Editing a nanobody against a BrnT family toxin

The target is a BrnT family toxin from Burkholderiaceae: MRISFDPGKDVANNVKHGISLAMAAEIDWSDVMARPDTRSDYRELREIGFGFIGDRLYCVVFTQRGETFHVISLRKANMREVQDYAASY
The binder is a nanobody, numbered sequentially like the target, and it starts as: EVQLVESGGGLVQAGGSLGLSCSASGLAVSSASTGWYRQAPGKQREFVARIFRRGTIIYADTVKGRFTISRDNAKNTVYLQMNSLKPEDTAVYYCSSRAGTGPLYWGQGTLVTVSS

The two are predicted to dock like this:
Amino acid sequence: MRISFDPGKDVANNVKHGISLAMAAEIDWSDVMARPDTRSDYRELREIGFGFIGDRLYCVVFTQRGETFHVISLRKANMREVQDYAASY
Amino acid sequence: EVQLVESGGGLVQAGGSLGLSCSASGLAVSSASTGWYRQAPGKQREFVARIFRRGTIIYADTVKGRFTISRDNAKNTVYLQMNSLKPEDTAVYYCSSRAGTGPLYWGQGTLVTVSS
Repeated sequence: MRISFDPGKDVANNVKHGISLAMAAEIDWSDVMARPDTRSDYRELREIGFGFIGDRLYCVVFTQRGETFHVISLRKANMREVQDYAASY
Repeated sequence: EVQLVESGGGLVQAGGSLGLSCSASGLAVSSASTGWYRQAPGKQREFVARIFRRGTIIYADTVKGRFTISRDNAKNTVYLQMNSLKPEDTAVYYCSSRAGTGPLYWGQGTLVTVSS
């Protein structure tokens, strides 16, 4: 499984969240719970997923391109999202 | 065949303690995410606690500081220690477990009654 991202999006993500999109490679993707991202009319199906890096839960927005996950954004999950993830897992 | 069997439920006075067990067969708790849920009469089932495959633990706010989830991989069992019990904790308690993205399994439930 491979990770890719747009360098411009990486810069933007780091400015907004203090996190490089390259960090998505550290996610335990085998445990990621994801759903379709319906917040906007995207040309390509985007997914919102939750997964751990170590003991911390992260929210990753990505699209699947073959065997590659193309990462669009990455941030830490907030407390409500952590509770919801644990409750719905 | 996967089976989850809860035990340890019973009647306890408010302020007391009770320990629940969830014994698994056909599924290794070391490779699974196992959670506890409860359902009081006339209410929707609510989340209590979860221990994830890698050992991360998350509690519902209503039980944090009073309940402790733990896992014994050698016995293939997940525990819920309940302290400082309140009448509001009265419910049927269910364990639930899933390995990776596999099917979600449920136990039969064990009744906990907390009297005032």
No laboratory measurement stands behind what follows; the structures and the effects on binding are all computational predictions.

The first trial puts glutamic acid in place of Pro103, in CDR3. The swap is predicted to strengthen binding, and it becomes part of the parent sequence. Neither proline nor glutamic acid has a steady contact with the target here, so any benefit is probably indirect. Nearby, the backbone of the binder's Gly100 now hydrogen-bonds to the target's Tyr89, and the binder's Thr101 reaches the target's Met33. The binder's Tyr37 also gains contact with the target's Ala87.

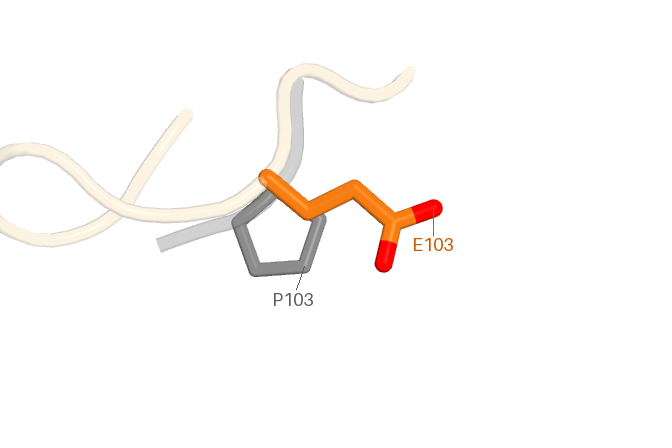
Glutamic acid in place of Pro103, with the old side chain gray, the new one orange and the target's residues blue, though none is close enough to be drawn. Here and below, any dashes link polar atoms that lie close in one sampled model; a bond that most other predictions lack is treated as absent in the text.

The next trial places valine in place of Ile58, in CDR2. This too is predicted to strengthen binding, and the parent sequence takes it up. Ile58 sits against Val82 and Ala86 on a helix of the target, and valine keeps both contacts with a slightly smaller oily side chain. The one new contact is elsewhere: the side chain of the binder's Arg98 hydrogen-bonds to the backbone of the target's Tyr89. That may contribute, but the contacts at position 58 itself do not explain the gain.

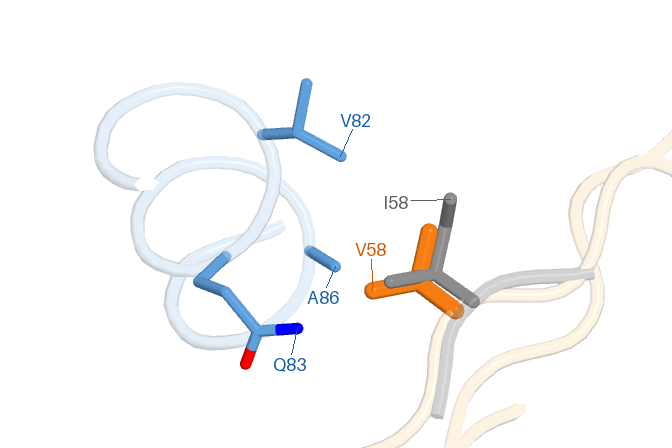
Valine in place of Ile58, with the target's Val82, Gln83 and Ala86.

Trial three tests leucine in place of Thr101, in CDR3. It is predicted to weaken binding, so the parent sequence stands. Threonine touches the target's Asp31 and Met33; leucine keeps both and adds Tyr89, while the binder's Val58 gains contact with the target's Gln83. Contacts alone would not have foretold a loss. One possible cost is setting a purely oily side chain beside the charged Asp31.

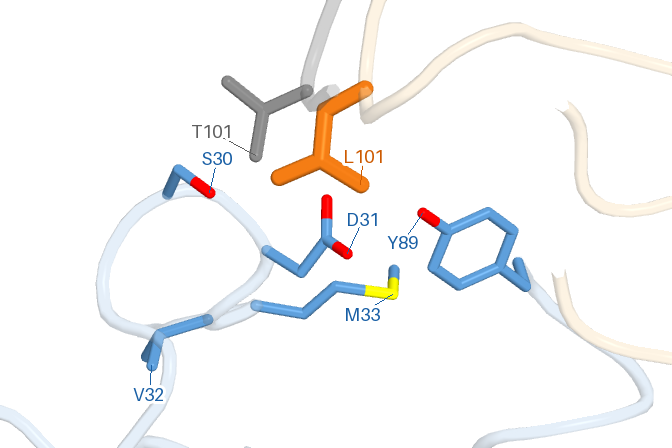
Leucine in place of Thr101, with the target's Ser30, Asp31, Val32, Met33 and Tyr89.

In the fourth trial, phenylalanine goes in place of Arg50, in CDR2. The swap is predicted to weaken binding greatly and is dropped. Arg50 hydrogen-bonds through its side chain to the backbone of the target's Ala86, and lies against Ala86 and Tyr89. With phenylalanine, the model no longer settles on a dependable arrangement, so no new contacts can be read. Phenylalanine is bulky but uncharged and cannot form that hydrogen bond, which likely matters.

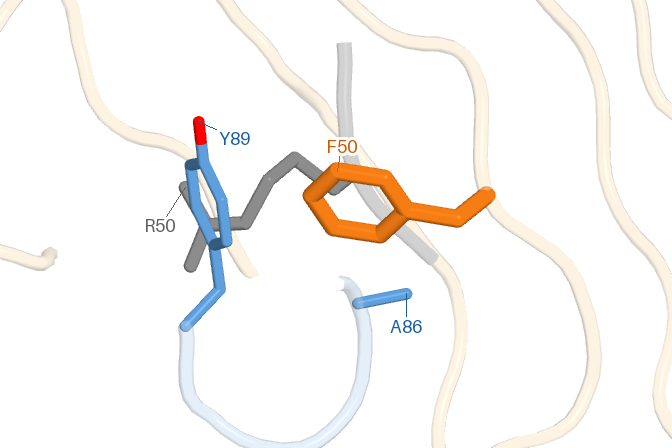
Phenylalanine in place of Arg50, with the target's Ala86 and Tyr89.

Trial five brings lysine in place of Gly100, in CDR3. Binding is predicted to weaken greatly, and the parent sequence is kept. The glycine's backbone hydrogen bond to the target's Tyr89 disappears, and lysine finds no steady partner of its own. Two neighboring contacts go as well: the binder's Thr56 loses its hydrogen bond to the target's Asp55, and the binder's Thr101 loses Met33. Glycine has no side chain, so a long one probably disturbs this part of the loop.

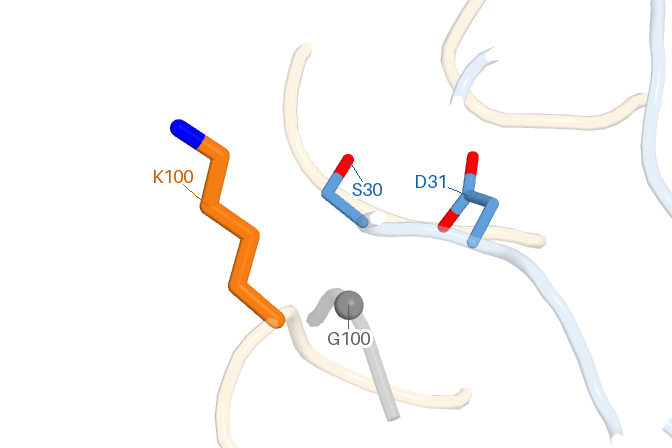
Lysine in place of Gly100, with the target's Ser30 and Asp31.

The sixth trial makes two swaps at once: valine in place of Ser33, in CDR1, and lysine in place of Arg53, in CDR2. Together they are predicted to weaken binding greatly, and neither is carried forward. In the parent sequence, Ser33 rests against the target's Tyr89, while Arg53 forms salt bridges with Asp28 and Asp31. The double variant gives no reliable interface to compare. Lysine retains the positive charge, so lost charge cannot be the reason, and this trial cannot divide the blame.

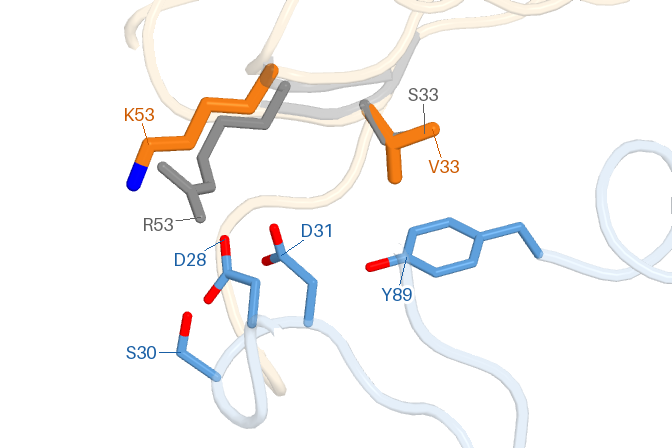
Valine in place of Ser33 and lysine in place of Arg53, laid onto the earlier design's pose, with the target's Asp28, Ser30, Asp31 and Tyr89.

Trial seven puts tyrosine in place of Arg53. It is predicted to weaken binding greatly, leaving the parent sequence as it was. Tyrosine still hydrogen-bonds to the target's Asp28 and touches Asp31, but both salt bridges are gone. A neutral side chain is probably a poor match for two acidic residues. The damage also spreads: the binder's Thr56, Arg98 and Thr101 lose their contacts with the target's Asp55, Tyr89 backbone and Met33, respectively.

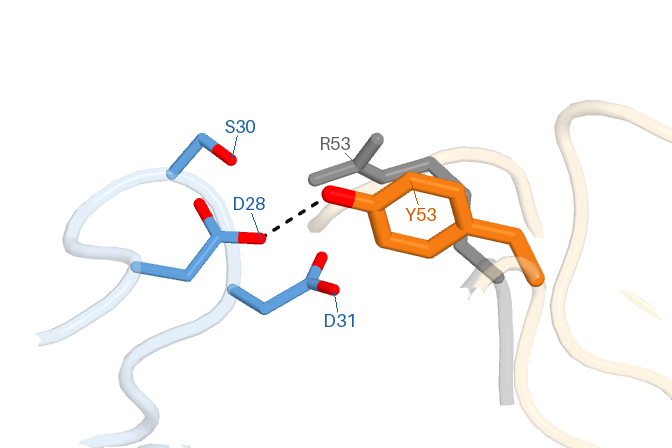
Tyrosine in place of Arg53, with the target's Asp28, Ser30 and Asp31.

In trial eight, leucine stands in place of the binder's Phe52, in CDR2. The prediction is a large loss of binding, and the swap is not kept. Phe52 meets an oily, largely aromatic patch formed by the target's own Phe52 with Tyr85, Ala86 and Tyr89. Leucine is oily too, yet its interface cannot be modelled with confidence. The missing aromatic ring is the likely reason.

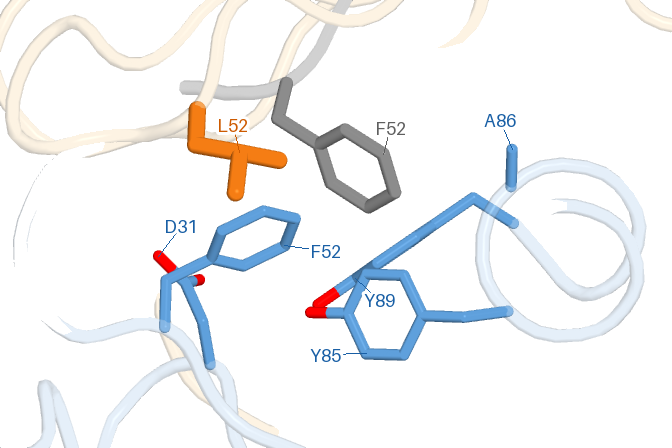
Leucine in place of the binder's Phe52, with the target's Asp31, Phe52, Tyr85, Ala86 and Tyr89.

Trial nine has phenylalanine in place of Tyr59, near the end of CDR2. Binding is predicted to stay about the same, and the parent sequence is retained. The position holds the target's Gln83 through a backbone hydrogen bond, which survives the swap. The two side chains differ only by a hydroxyl group, and that group seems to count for little here.

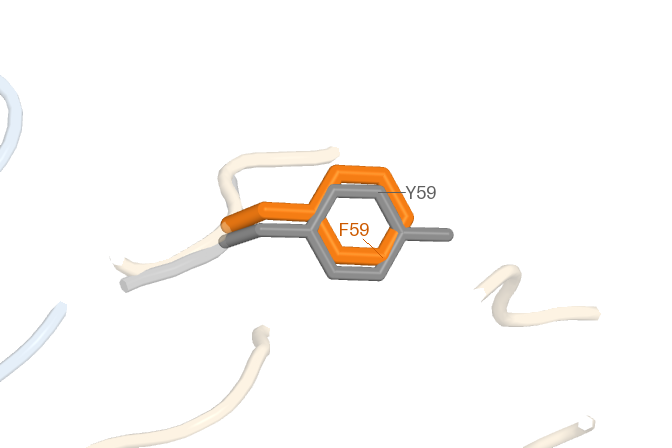
Phenylalanine in place of Tyr59, where no target residue is close enough to be drawn.

Trial ten returns to Arg50, now with asparagine in its place. The swap is predicted to weaken binding greatly and goes no further. Asparagine is polar and can hydrogen-bond, but it is shorter than arginine and uncharged. The contacts with the target's Ala86 and Tyr89 cannot be confirmed, because the predicted complex is not trustworthy. Polarity alone does not appear to replace arginine.

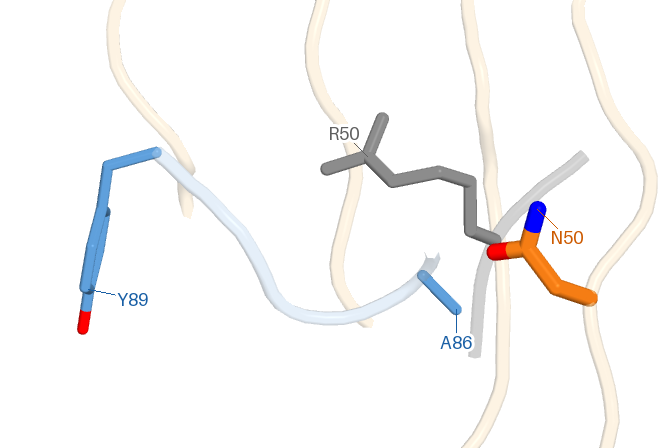
Asparagine in place of Arg50, with the target's Ala86 and Tyr89.

Trial eleven tests valine in place of Ser33 by itself. This single swap is predicted to weaken binding greatly, and serine stays. It is therefore enough to cause a large loss without the lysine at position 53, whose own effect remains unknown. Serine's contact is with the target's Tyr89, and no dependable interface replaces it. Exchanging a small polar side chain for an oily one may be the problem.

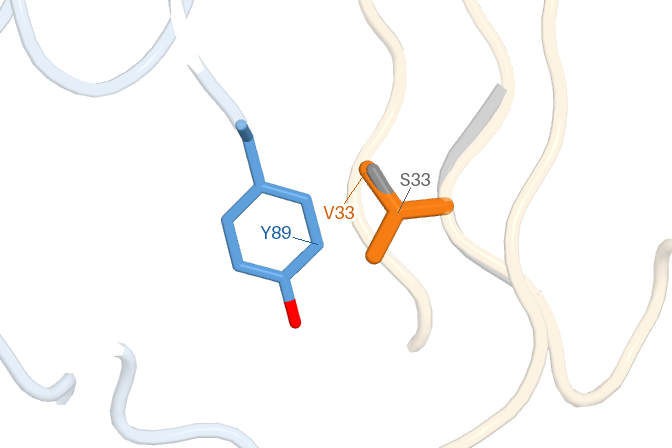
Valine in place of Ser33, laid onto the earlier design's pose, with the target's Tyr89.

Trial twelve puts glutamine in place of Gly100. Binding is again predicted to weaken greatly, so glycine remains. The backbone hydrogen bond to the target's Tyr89 is lost, as it was with lysine, and glutamine makes no steady contact. The binder's Arg50 gains a hydrogen bond to the Tyr89 backbone, but Arg98 loses its own there and Thr101 loses Met33. Lysine is charged and glutamine is not, so added bulk is the likelier shared fault.

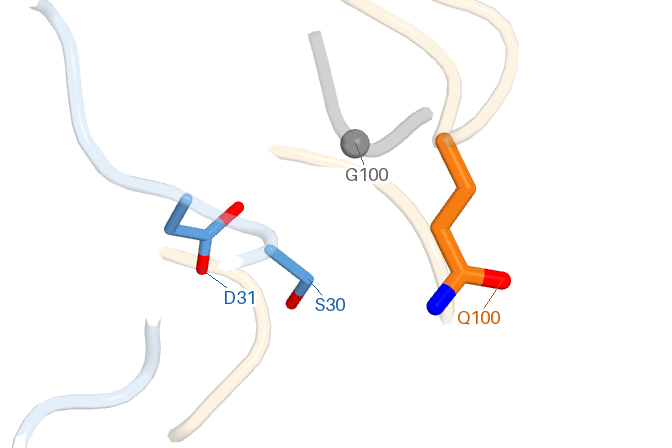
Glutamine in place of Gly100, with the target's Ser30 and Asp31.

Trial thirteen pairs glycine in place of Ser33 with tyrosine in place of Arg53. The pair is predicted to weaken binding greatly and is set aside. No reliable interface emerges, so the fate of serine's contact with the target's Tyr89 and arginine's salt bridges with Asp28 and Asp31 cannot be followed. Tyrosine at position 53 already brings a large loss alone; what glycine adds is not isolated.

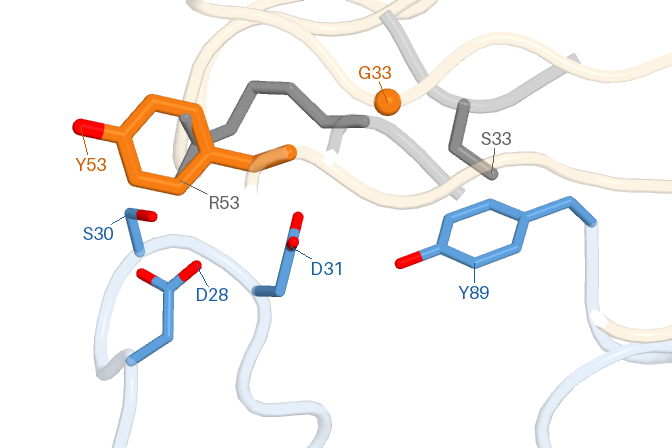
Glycine in place of Ser33 and tyrosine in place of Arg53, with the target's Asp28, Ser30, Asp31 and Tyr89.

Trial fourteen combines glutamine in place of Thr56 with valine in place of Tyr59, both in CDR2. Together they are predicted to strengthen binding, and both enter the parent sequence. Glutamine keeps threonine's contact with the target's Phe52, but trades the hydrogen bond to Asp55 for one to the backbone of Gly54. Valine preserves the backbone hydrogen bond to Gln83, and the backbone of the binder's Asp61 adds another. Glutamine's longer reach may help, but the credit cannot be split.

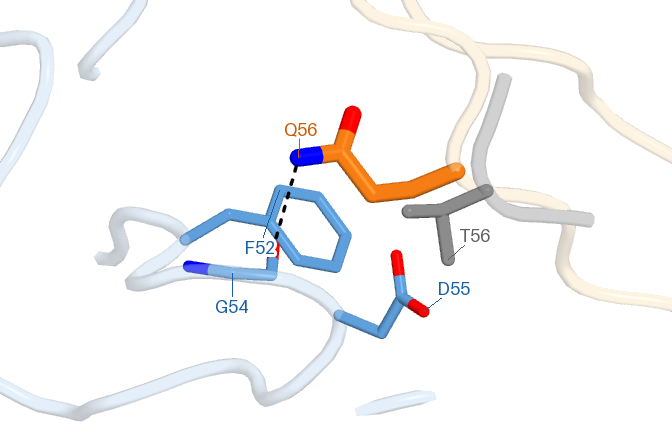
Glutamine in place of Thr56, with the target's Phe52, Gly54 and Asp55.

Trial fifteen sets tyrosine in place of Arg50 in this updated parent sequence. It is predicted to weaken binding greatly, and arginine is kept. Tyrosine is large and can hydrogen-bond, yet no convincing interface forms around the target's Ala86 and Tyr89. Like the phenylalanine and asparagine tried here, it lacks arginine's positive charge, which may be the common failing.

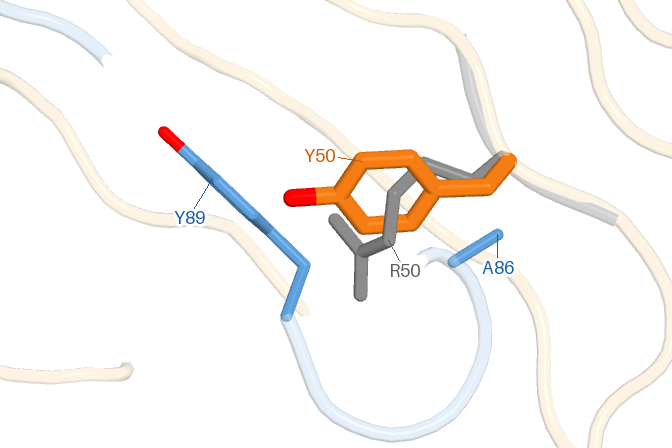
Tyrosine in place of Arg50, laid onto the earlier design's pose, with the target's Ala86 and Tyr89.

Trial sixteen places isoleucine in place of the binder's Phe52. Binding is predicted to weaken greatly, and the parent sequence is unchanged. As with leucine, an oily side chain without a ring yields no dependable contact with the target's Phe52, Tyr85, Ala86 and Tyr89. Aromatic character again looks important.

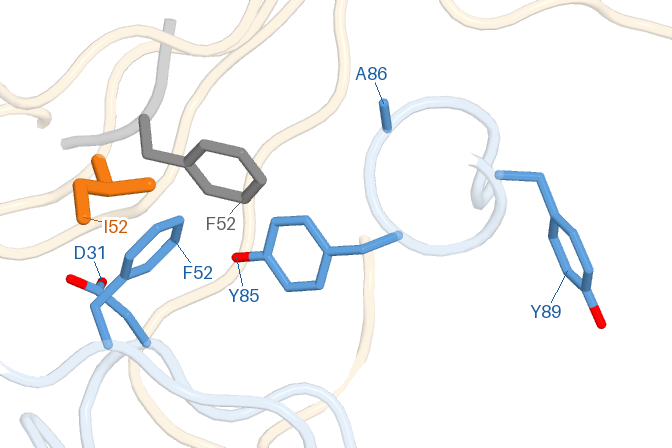
Isoleucine in place of the binder's Phe52, with the target's Asp31, Phe52, Tyr85, Ala86 and Tyr89.

The best design overall is the parent sequence left after trial fourteen, carrying Gln56, Val58, Val59 and Glu103. Its binding is predicted to be much stronger than that of the starting nanobody: EVQLVESGGGLVQAGGSLGLSCSASGLAVSSASTGWYRQAPGKQREFVARIFRRGQIVVADTVKGRFTISRDNAKNTVYLQMNSLKPEDTAVYYCSSRAGTGELYWGQGTLVTVSS

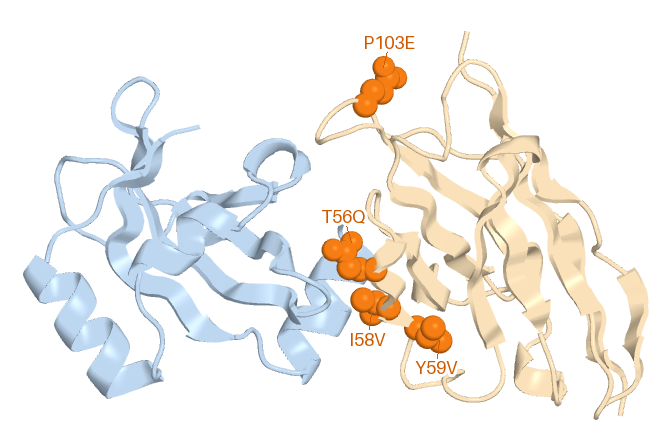
The whole final complex, with the target pale blue, the binder pale orange and the side chains that differ from the start shown as orange spheres.

For this target, the predictions favor a binder that keeps an aromatic side chain at position 52, against the target's Phe52, Tyr85, Ala86 and Tyr89; leucine and isoleucine both fail there. They favor arginine at position 50, beside Ala86 and Tyr89, over aromatic or short polar substitutes. Arginine at 53 suits the acidic Asp28 and Asp31, and tyrosine is a poor stand-in; lysine was tried only alongside a harmful swap, so it remains open. Position 33 wants its small polar serine rather than valine, with glycine unresolved. Position 100 is best left as glycine, since long side chains cost its backbone bond to Tyr89, and threonine is favored over leucine at 101. Valine suits position 58, against Val82 and Ala86. Position 59 tolerates change while its backbone holds Gln83, and glutamine at 56 looks promising, though it was tested only together with valine at 59. Glutamic acid at 103 is favored without touching the target, a reminder that contacts do not explain every gain.